Mutating a minibinder against Schistosoma Mucin-2-like

The target is Mucin-2-like from Schistosoma, possibly a single domain of it.

Target sequence: MVIFSSYWPISFHFVLSNKKIVSTNYWIDSTIYHQTNNSAIDWDPSYADTTSLNYAVLSKQYCYLIMRTLEKATLTANKQKACTKVVFSPRQILIIWEKRQATSNTTSNVVGGNATIQINSTSTDVINTTDFTNAFTTTYNTSVQSNDTIQLYDIQTGL

Starting minibinder: NSEESEAERAENARVIRLMKEQTREAVRKYRRYKGDPELGRKYVNKLRSLLFAVWVFKDDISPDDQEMKRLTREIKAILAEN

Predicted structure:
Amino acid sequence: MVIFSSYWPISFHFVLSNKKIVSTNYWIDSTIYHQTNNSAIDWDPSYADTTSLNYAVLSKQYCYLIMRTLEKATLTANKQKACTKVVFSPRQILIIWEKRQATSNTTSNVVGGNATIQINSTSTDVINTTDFTNAFTTTYNTSVQSNDTIQLYDIQTGL
Amino acid sequence: NSEESEAERAENARVIRLMKEQTREAVRKYRRYKGDPELGRKYVNKLRSLLFAVWVFKDDISPDDQEMKRLTREIKAILAEN
Repeated sequence: MVIFSSYWPISFHFVLSNKKIVSTNYWIDSTIYHQTNNSAIDWDPSYADTTSLNYAVLSKQYCYLIMRTLEKATLTANKQKACTKVVFSPRQILIIWEKRQATSNTTSNVVGGNATIQINSTSTDVINTTDFTNAFTTTYNTSVQSNDTIQLYDIQTGL
Repeated sequence: NSEESEAERAENARVIRLMKEQTREAVRKYRRYKGDPELGRKYVNKLRSLLFAVWVFKDDISPDDQEMKRLTREIKAILAEN
């Protein structure tokens, strides 16, 4: 069996120009909404099953938006990067709606996504968490397109 | 111009096979149960989600994949009558 899912760091810094290459894993967490009707995607257990079609479709959309954002952000555009893992989980949100002379609240389980992004850099050029967060969120918010199929809300990032 | 890994190509191929399998089954079930309002609606909705999946994976589906073309046309025909 070939073990490519282990993500062994490829260390070639001793072969090339004396600079070390460092792989850093960032996570990106958000609540995922349908772009077309601006509603959160309702949770379904199939999103937790990595072999399901629902997982495959949503994870492809999620990684696409993230990687597109990182290709546009100056800080990350020129770095080797990959979306290596996606986990979906239920998130509880409060839905406030109003009908004649009354306001009512419901809670709903919707889809939250957590993606792991691996970025390769030199040891002196590792992007710290604050810079990554600012670059991602600023760039994402300016890169949304009307023909996107999903939209990301409540974006958080980290190591 | 980036190259896909062999693992990524294998996963995409698996997903495309799964799309075909689920489409064939949903079409069969729709035709069997379309006279039932609840079951007919269920399989129409499943076929809508399958058409969307085809669109999401459109760049991973070979332009020469004749079965996917046939299944896509069949989904569209069923949706047009509903």

All structures and binding outcomes here are computed predictions, not measurements.

Per the model, V56K with D60P probably lowers affinity sharply. In the starting binder, Val56 rests against the target's Val57, Lys60 and Gln61, while Asp60 forms a salt bridge with that lysine. The variant cannot be placed reliably, perhaps because it brings a positive charge toward Lys60, removes the negative one and puts proline in helix 2.

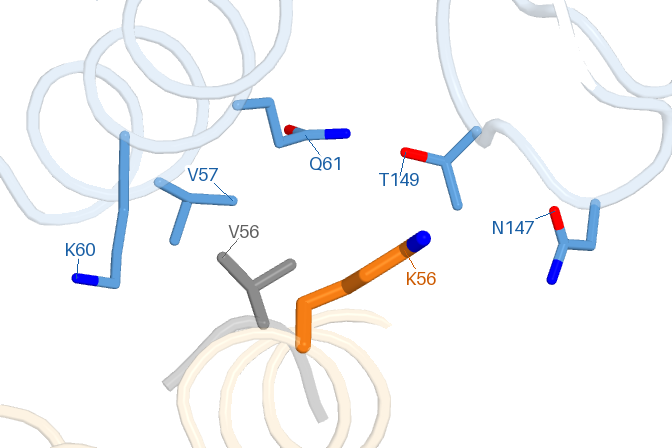
V56K laid onto the earlier pose, with the old side chain gray, the new one orange and target residues, including Val57, Lys60 and Gln61, blue. The close-ups each come from a single predicted structure, whose polar contacts are dashed; the text goes by what most predictions agree on, which may be fewer bonds.

Binding-wise, the L18P/M19W variant is predicted to be severely impaired. Both original residues, in binder helix 1, lie against the target's Leu53. No dependable binding mode emerges: proline may distort the helix, and tryptophan may crowd the contact.

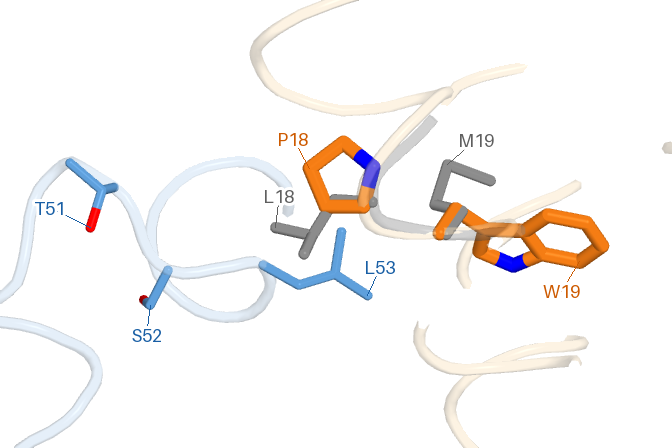
L18P and M19W on the earlier pose, near target Thr51, Ser52 and Leu53.

The R14H/L18F variant's predicted affinity sinks far below that of the current lead, still the starting design. Binder Arg14 originally hydrogen-bonds to the backbone of target Thr51, a reach that may exceed histidine's. The binder now sits differently, with both new rings against target Phe12 and its Phe18 also meeting target Trp8.

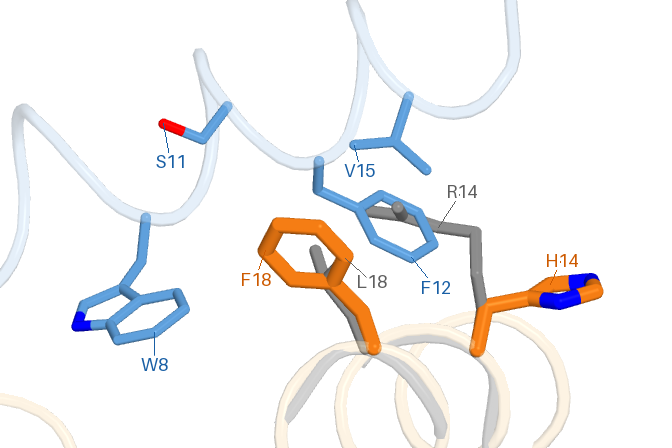
R14H and L18F in the new pose, with the old binder overlaid, near target Trp8 and Phe12.

In this model, Q22H with A53R appears to leave the binder much worse at binding. Its Gln22 normally contacts target Leu53, while its Ala53 only grazes that leucine and Val57. A long, charged arginine may not fit this hydrophobic spot, although the variant's placement is uncertain.

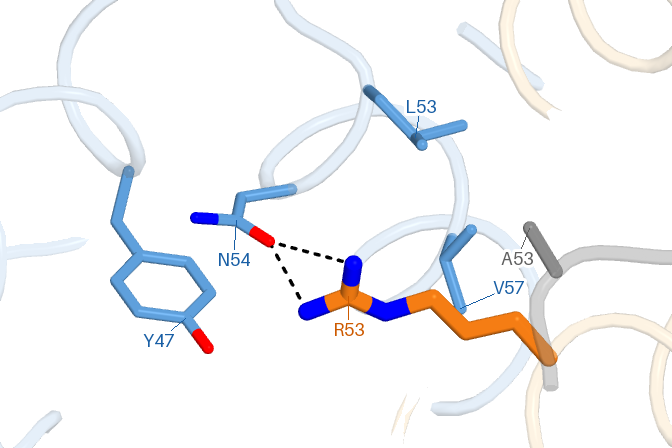
A53R beside target Tyr47, Leu53, Asn54 and Val57.

With A53L and F57Q, the binder is expected to hold the target far more loosely. Binder Phe57 covers target Ala56, Val57 and Lys60, and glutamine gives up that aromatic surface. Leucine may also crowd binder position 53, but there is no trustworthy pose to check.

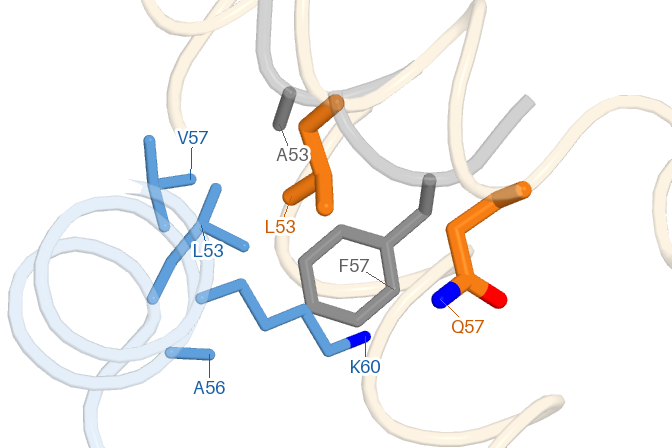
A53L and F57Q near target Leu53, Ala56, Val57 and Lys60.

The L18I/F57Y variant is predicted to bind worse. Binder Tyr57 hydrogen-bonds to the backbone of target Ala56 and stays against Val57 and Lys60, but binder Ile18 only brushes target Thr51 and Leu53. Looser packing, or the cost of stripping water from the hydroxyl, may outweigh the new bond.

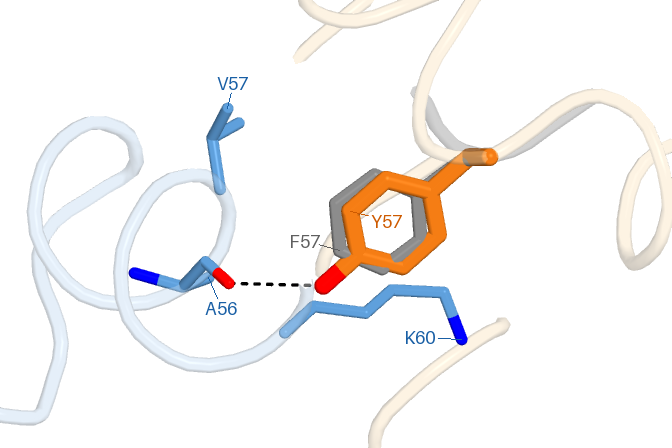
F57Y beside target Ala56, Val57 and Lys60.

According to the model, V15E with V56F probably cuts affinity steeply. Binder Val15 normally meets target Ala56, whose methyl group offers a charge nothing to pair with. Phenylalanine may also overfill the space at binder position 56, and no convincing complex results.

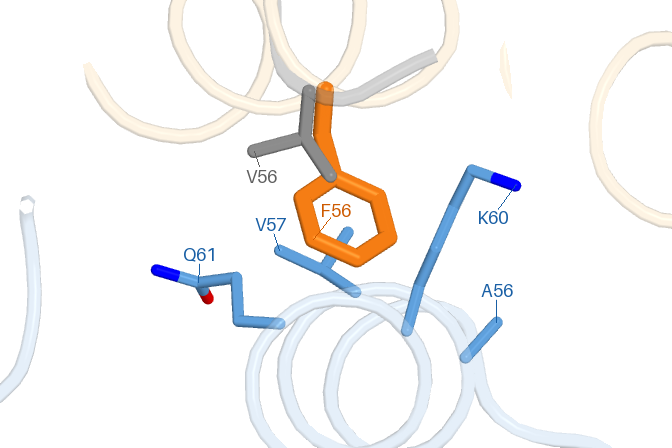
V56F on the earlier pose, near target Val57, Lys60 and Gln61.

For the L18F/D60Q variant, computed binding is badly impaired. The binder shifts, and neither new residue keeps a stable target contact. Losing the charge that pairs with target Lys60 could contribute, as could a rigid ring fitting poorly against target Leu53.

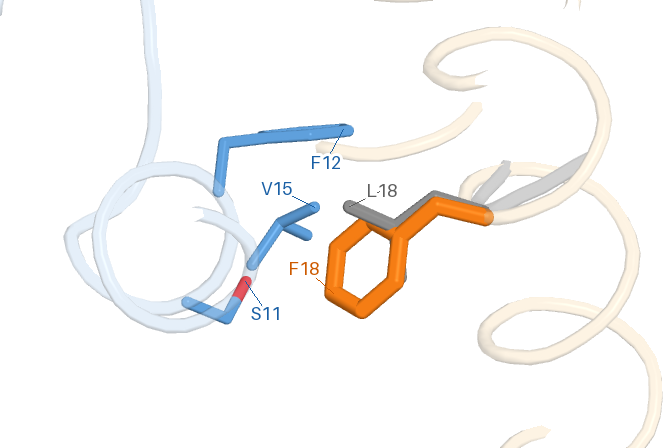
L18F in the new pose, with the old binder overlaid, near target Ser11, Phe12 and Val15.

The R14K/V56L variant's modelled affinity falls far below the current lead's. Both mutations look conservative, yet the binder finds no reliable position. Lysine may not reproduce arginine's hydrogen bond to target Thr51, and leucine may be too long for valine's niche.

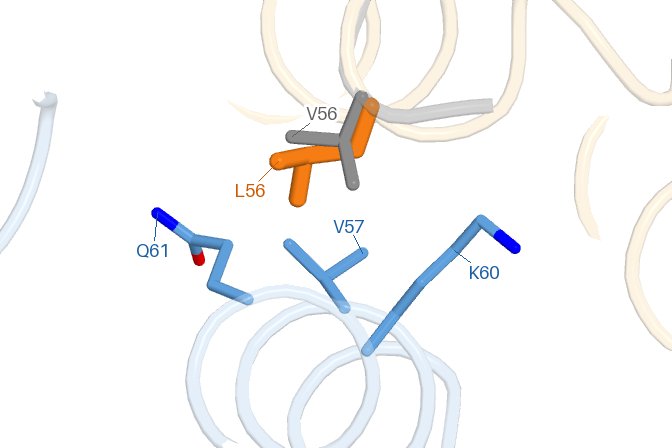
V56L on the earlier pose, beside target Val57, Lys60 and Gln61.

In this model, W55Y with E74Q appears to make the binder better at binding. Its Trp55 lies against target Thr149, which the smaller tyrosine only skims. Binder position 74, in helix 3, loses a negative charge but has no lasting target contact before or after. The contacts do not explain the gain. Both mutations carry forward into the current lead.

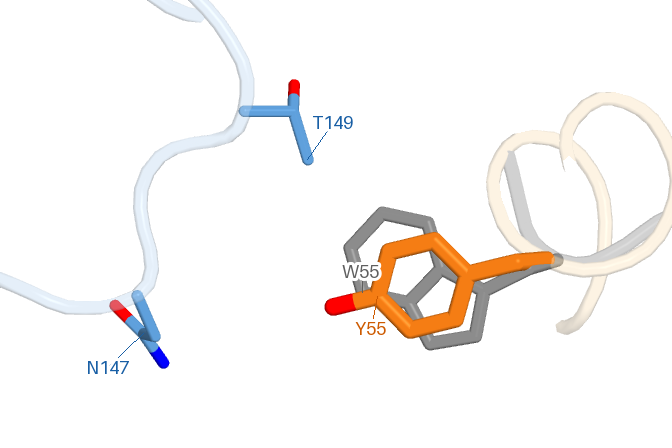
W55Y near target Asn147 and Thr149.

Once L18A and D60G are introduced, the binder is predicted to bind far more loosely. Neither small residue holds a target contact, so the leucine's packing against target Leu53 and the salt bridge to Lys60 both disappear. Glycine may also destabilize helix 2.

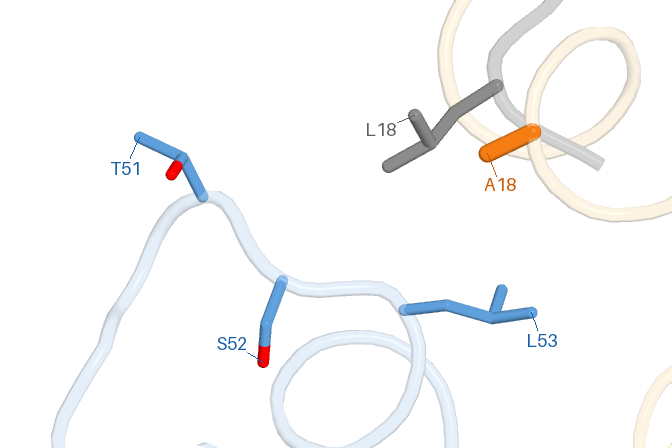
L18A near target Thr51, Ser52 and Leu53.

The L18W/F57W variant is expected to bind much worse. The binder relocates, with Trp18 against target Ile10, Phe12 and Val15. Its Trp57 contacts target Val15 and Lys19 and hydrogen-bonds to that valine's backbone. The two large rings may not fit the original site.

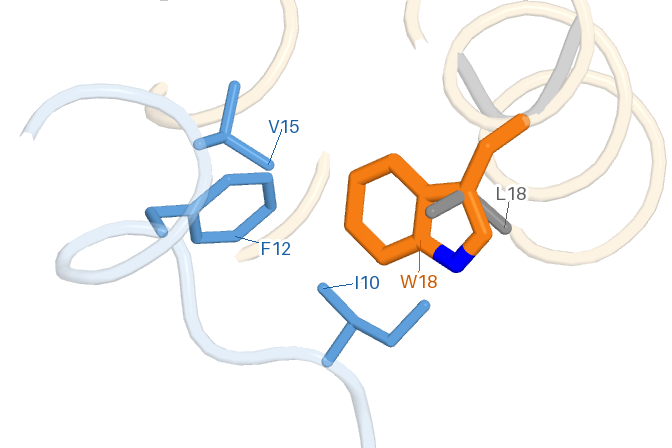
L18W in the new pose, with the old binder overlaid, near target Ile10, Phe12 and Val15.

Per the model, F52Y with V56E probably weakens affinity greatly. Binder Phe52 and Val56 both lean on target Val57 and Gln61, and the variant has no well-defined pose. Despite target Lys60 nearby, glutamate may be costly to bury, as may tyrosine's hydroxyl.

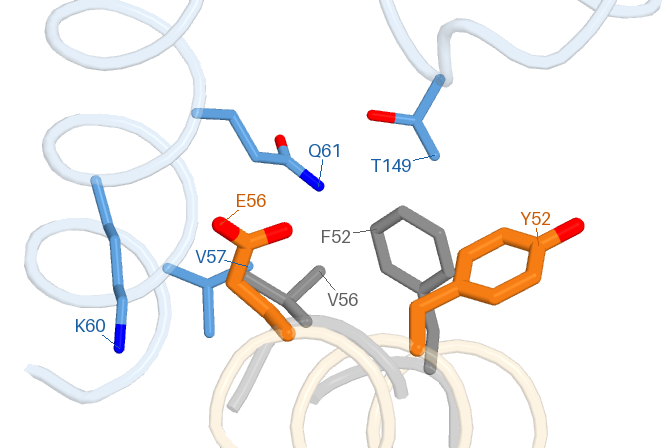
F52Y and V56E near target Val57, Lys60, Gln61 and Thr149.

Predicted binding of the L18H/D60E variant is heavily impaired. Binder His18 still meets target Leu53, and binder Glu60 still pairs with target Lys60, so the contacts alone do not account for the loss. Histidine's polarity or glutamate's extra flexibility might make the same contacts less favorable.

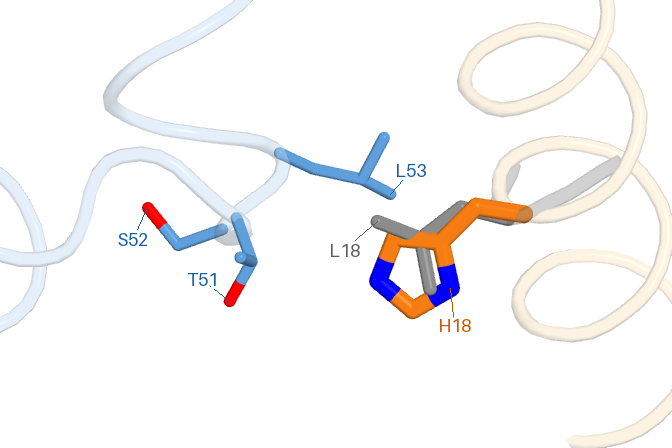
L18H beside target Thr51, Ser52 and Leu53.

The L18M/F57Y variant's computed affinity drops below the current lead's. Binder Met18 reaches target Ser52 and Leu53, binder Tyr57 again bonds to the backbone of target Ala56, and binder Ala53 settles against target Val57. Extra contacts thus need not help. Both F57Y variants lose ground, but each also replaces Leu18, so the cause remains open.

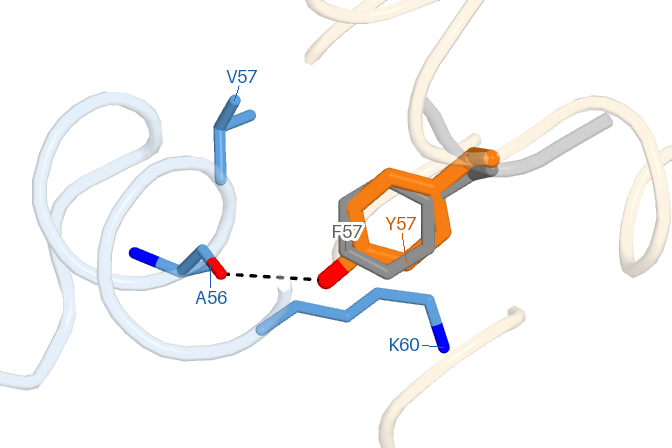
F57Y with target Ala56, Val57 and Lys60.

In this model, M19Q with L50I appears to leave the binder far worse at binding. Target Leu53 normally contacts binder Met19 and, faintly, Leu50. The variant's placement is unresolved; glutamine may be too polar here, and isoleucine's branching may disturb helix 2.

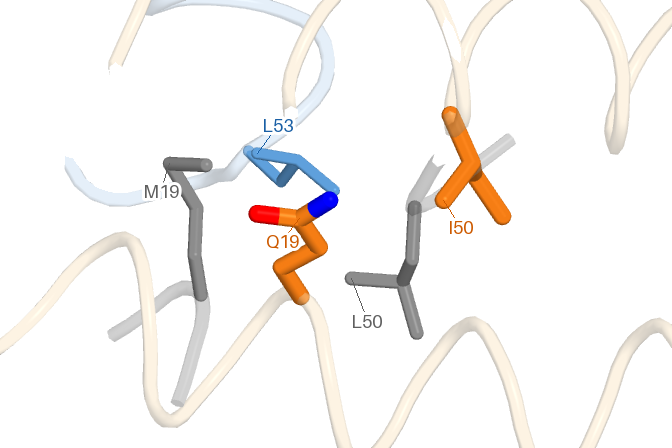
M19Q and L50I around target Leu53.

With M19I and F52L, the binder is predicted to bind more tightly. Its Ile19 keeps the hydrophobic contact with target Leu53. Its Leu52 retains target Thr149 but gives up phenylalanine's contacts with Val57 and Gln61. Compact hydrophobic side chains may let the helices seat better, though neither mutation can be credited alone. Both join the current lead.

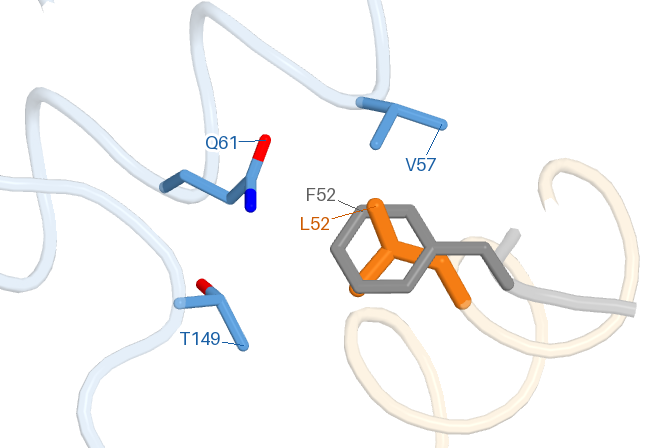
F52L near target Val57, Gln61 and Thr149.

The R14N/V56W variant is predicted to bind far worse than this new lead, and it yields no credible pose. Asparagine is probably too short to reach the backbone of target Thr51, and tryptophan too bulky to replace valine against the target helix.

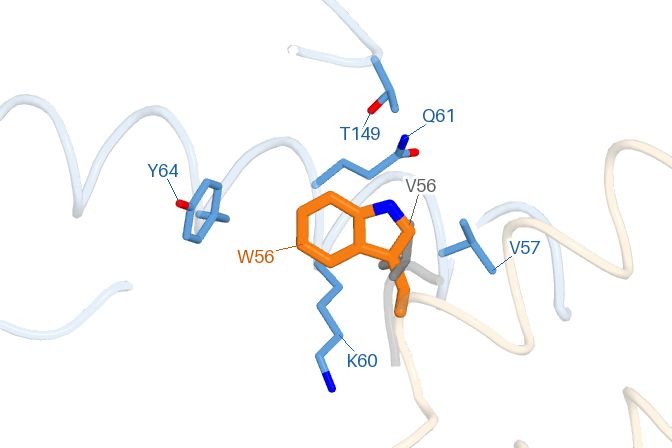
V56W near target Val57, Lys60, Gln61 and Tyr64.

The best design overall combines M19I, F52L, W55Y and E74Q, and is predicted to bind far better than the start, with a confidently modelled interface.

Final sequence: NSEESEAERAENARVIRLIKEQTREAVRKYRRYKGDPELGRKYVNKLRSLLLAVYVFKDDISPDDQEMKRLTRQIKAILAEN

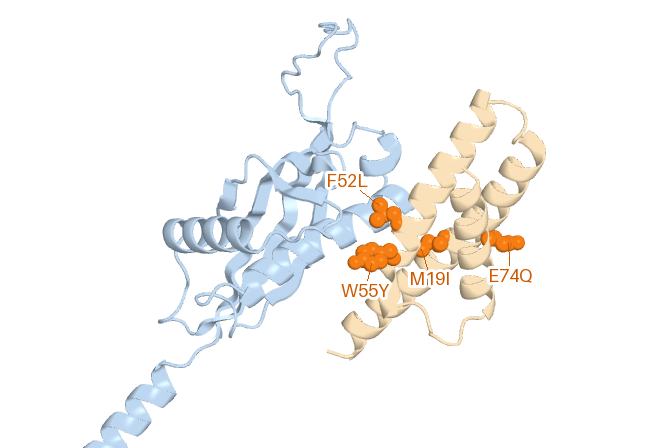
The final complex, with the target pale blue, the binder pale orange and the mutated side chains as orange spheres.

The predictions favor a binder that covers the target's helical stretch from Leu53 to Gln61 with mostly hydrophobic side chains, flanked by polar anchors. On binder helix 1, that means Arg14 bonding to the backbone of target Thr51, a small hydrophobic Val15 on target Ala56, and Ile19 and Gln22 against target Leu53. Binder Leu18 is not among the final design's clear contacts, yet every variant replacing it fares worse.

On helix 2, they favor compact Val56 and aromatic Phe57 against target Val57 and Lys60, acidic Asp60 paired with that lysine, and Leu52 and Tyr55, which both rest on target Thr149 in the final complex. They disfavor charged or larger residues at binder position 56, bulk at 53, added polarity at 15, 19 or 57, and proline or glycine in the contacting helices. Because the mutations come in pairs, each single-position preference remains an inference.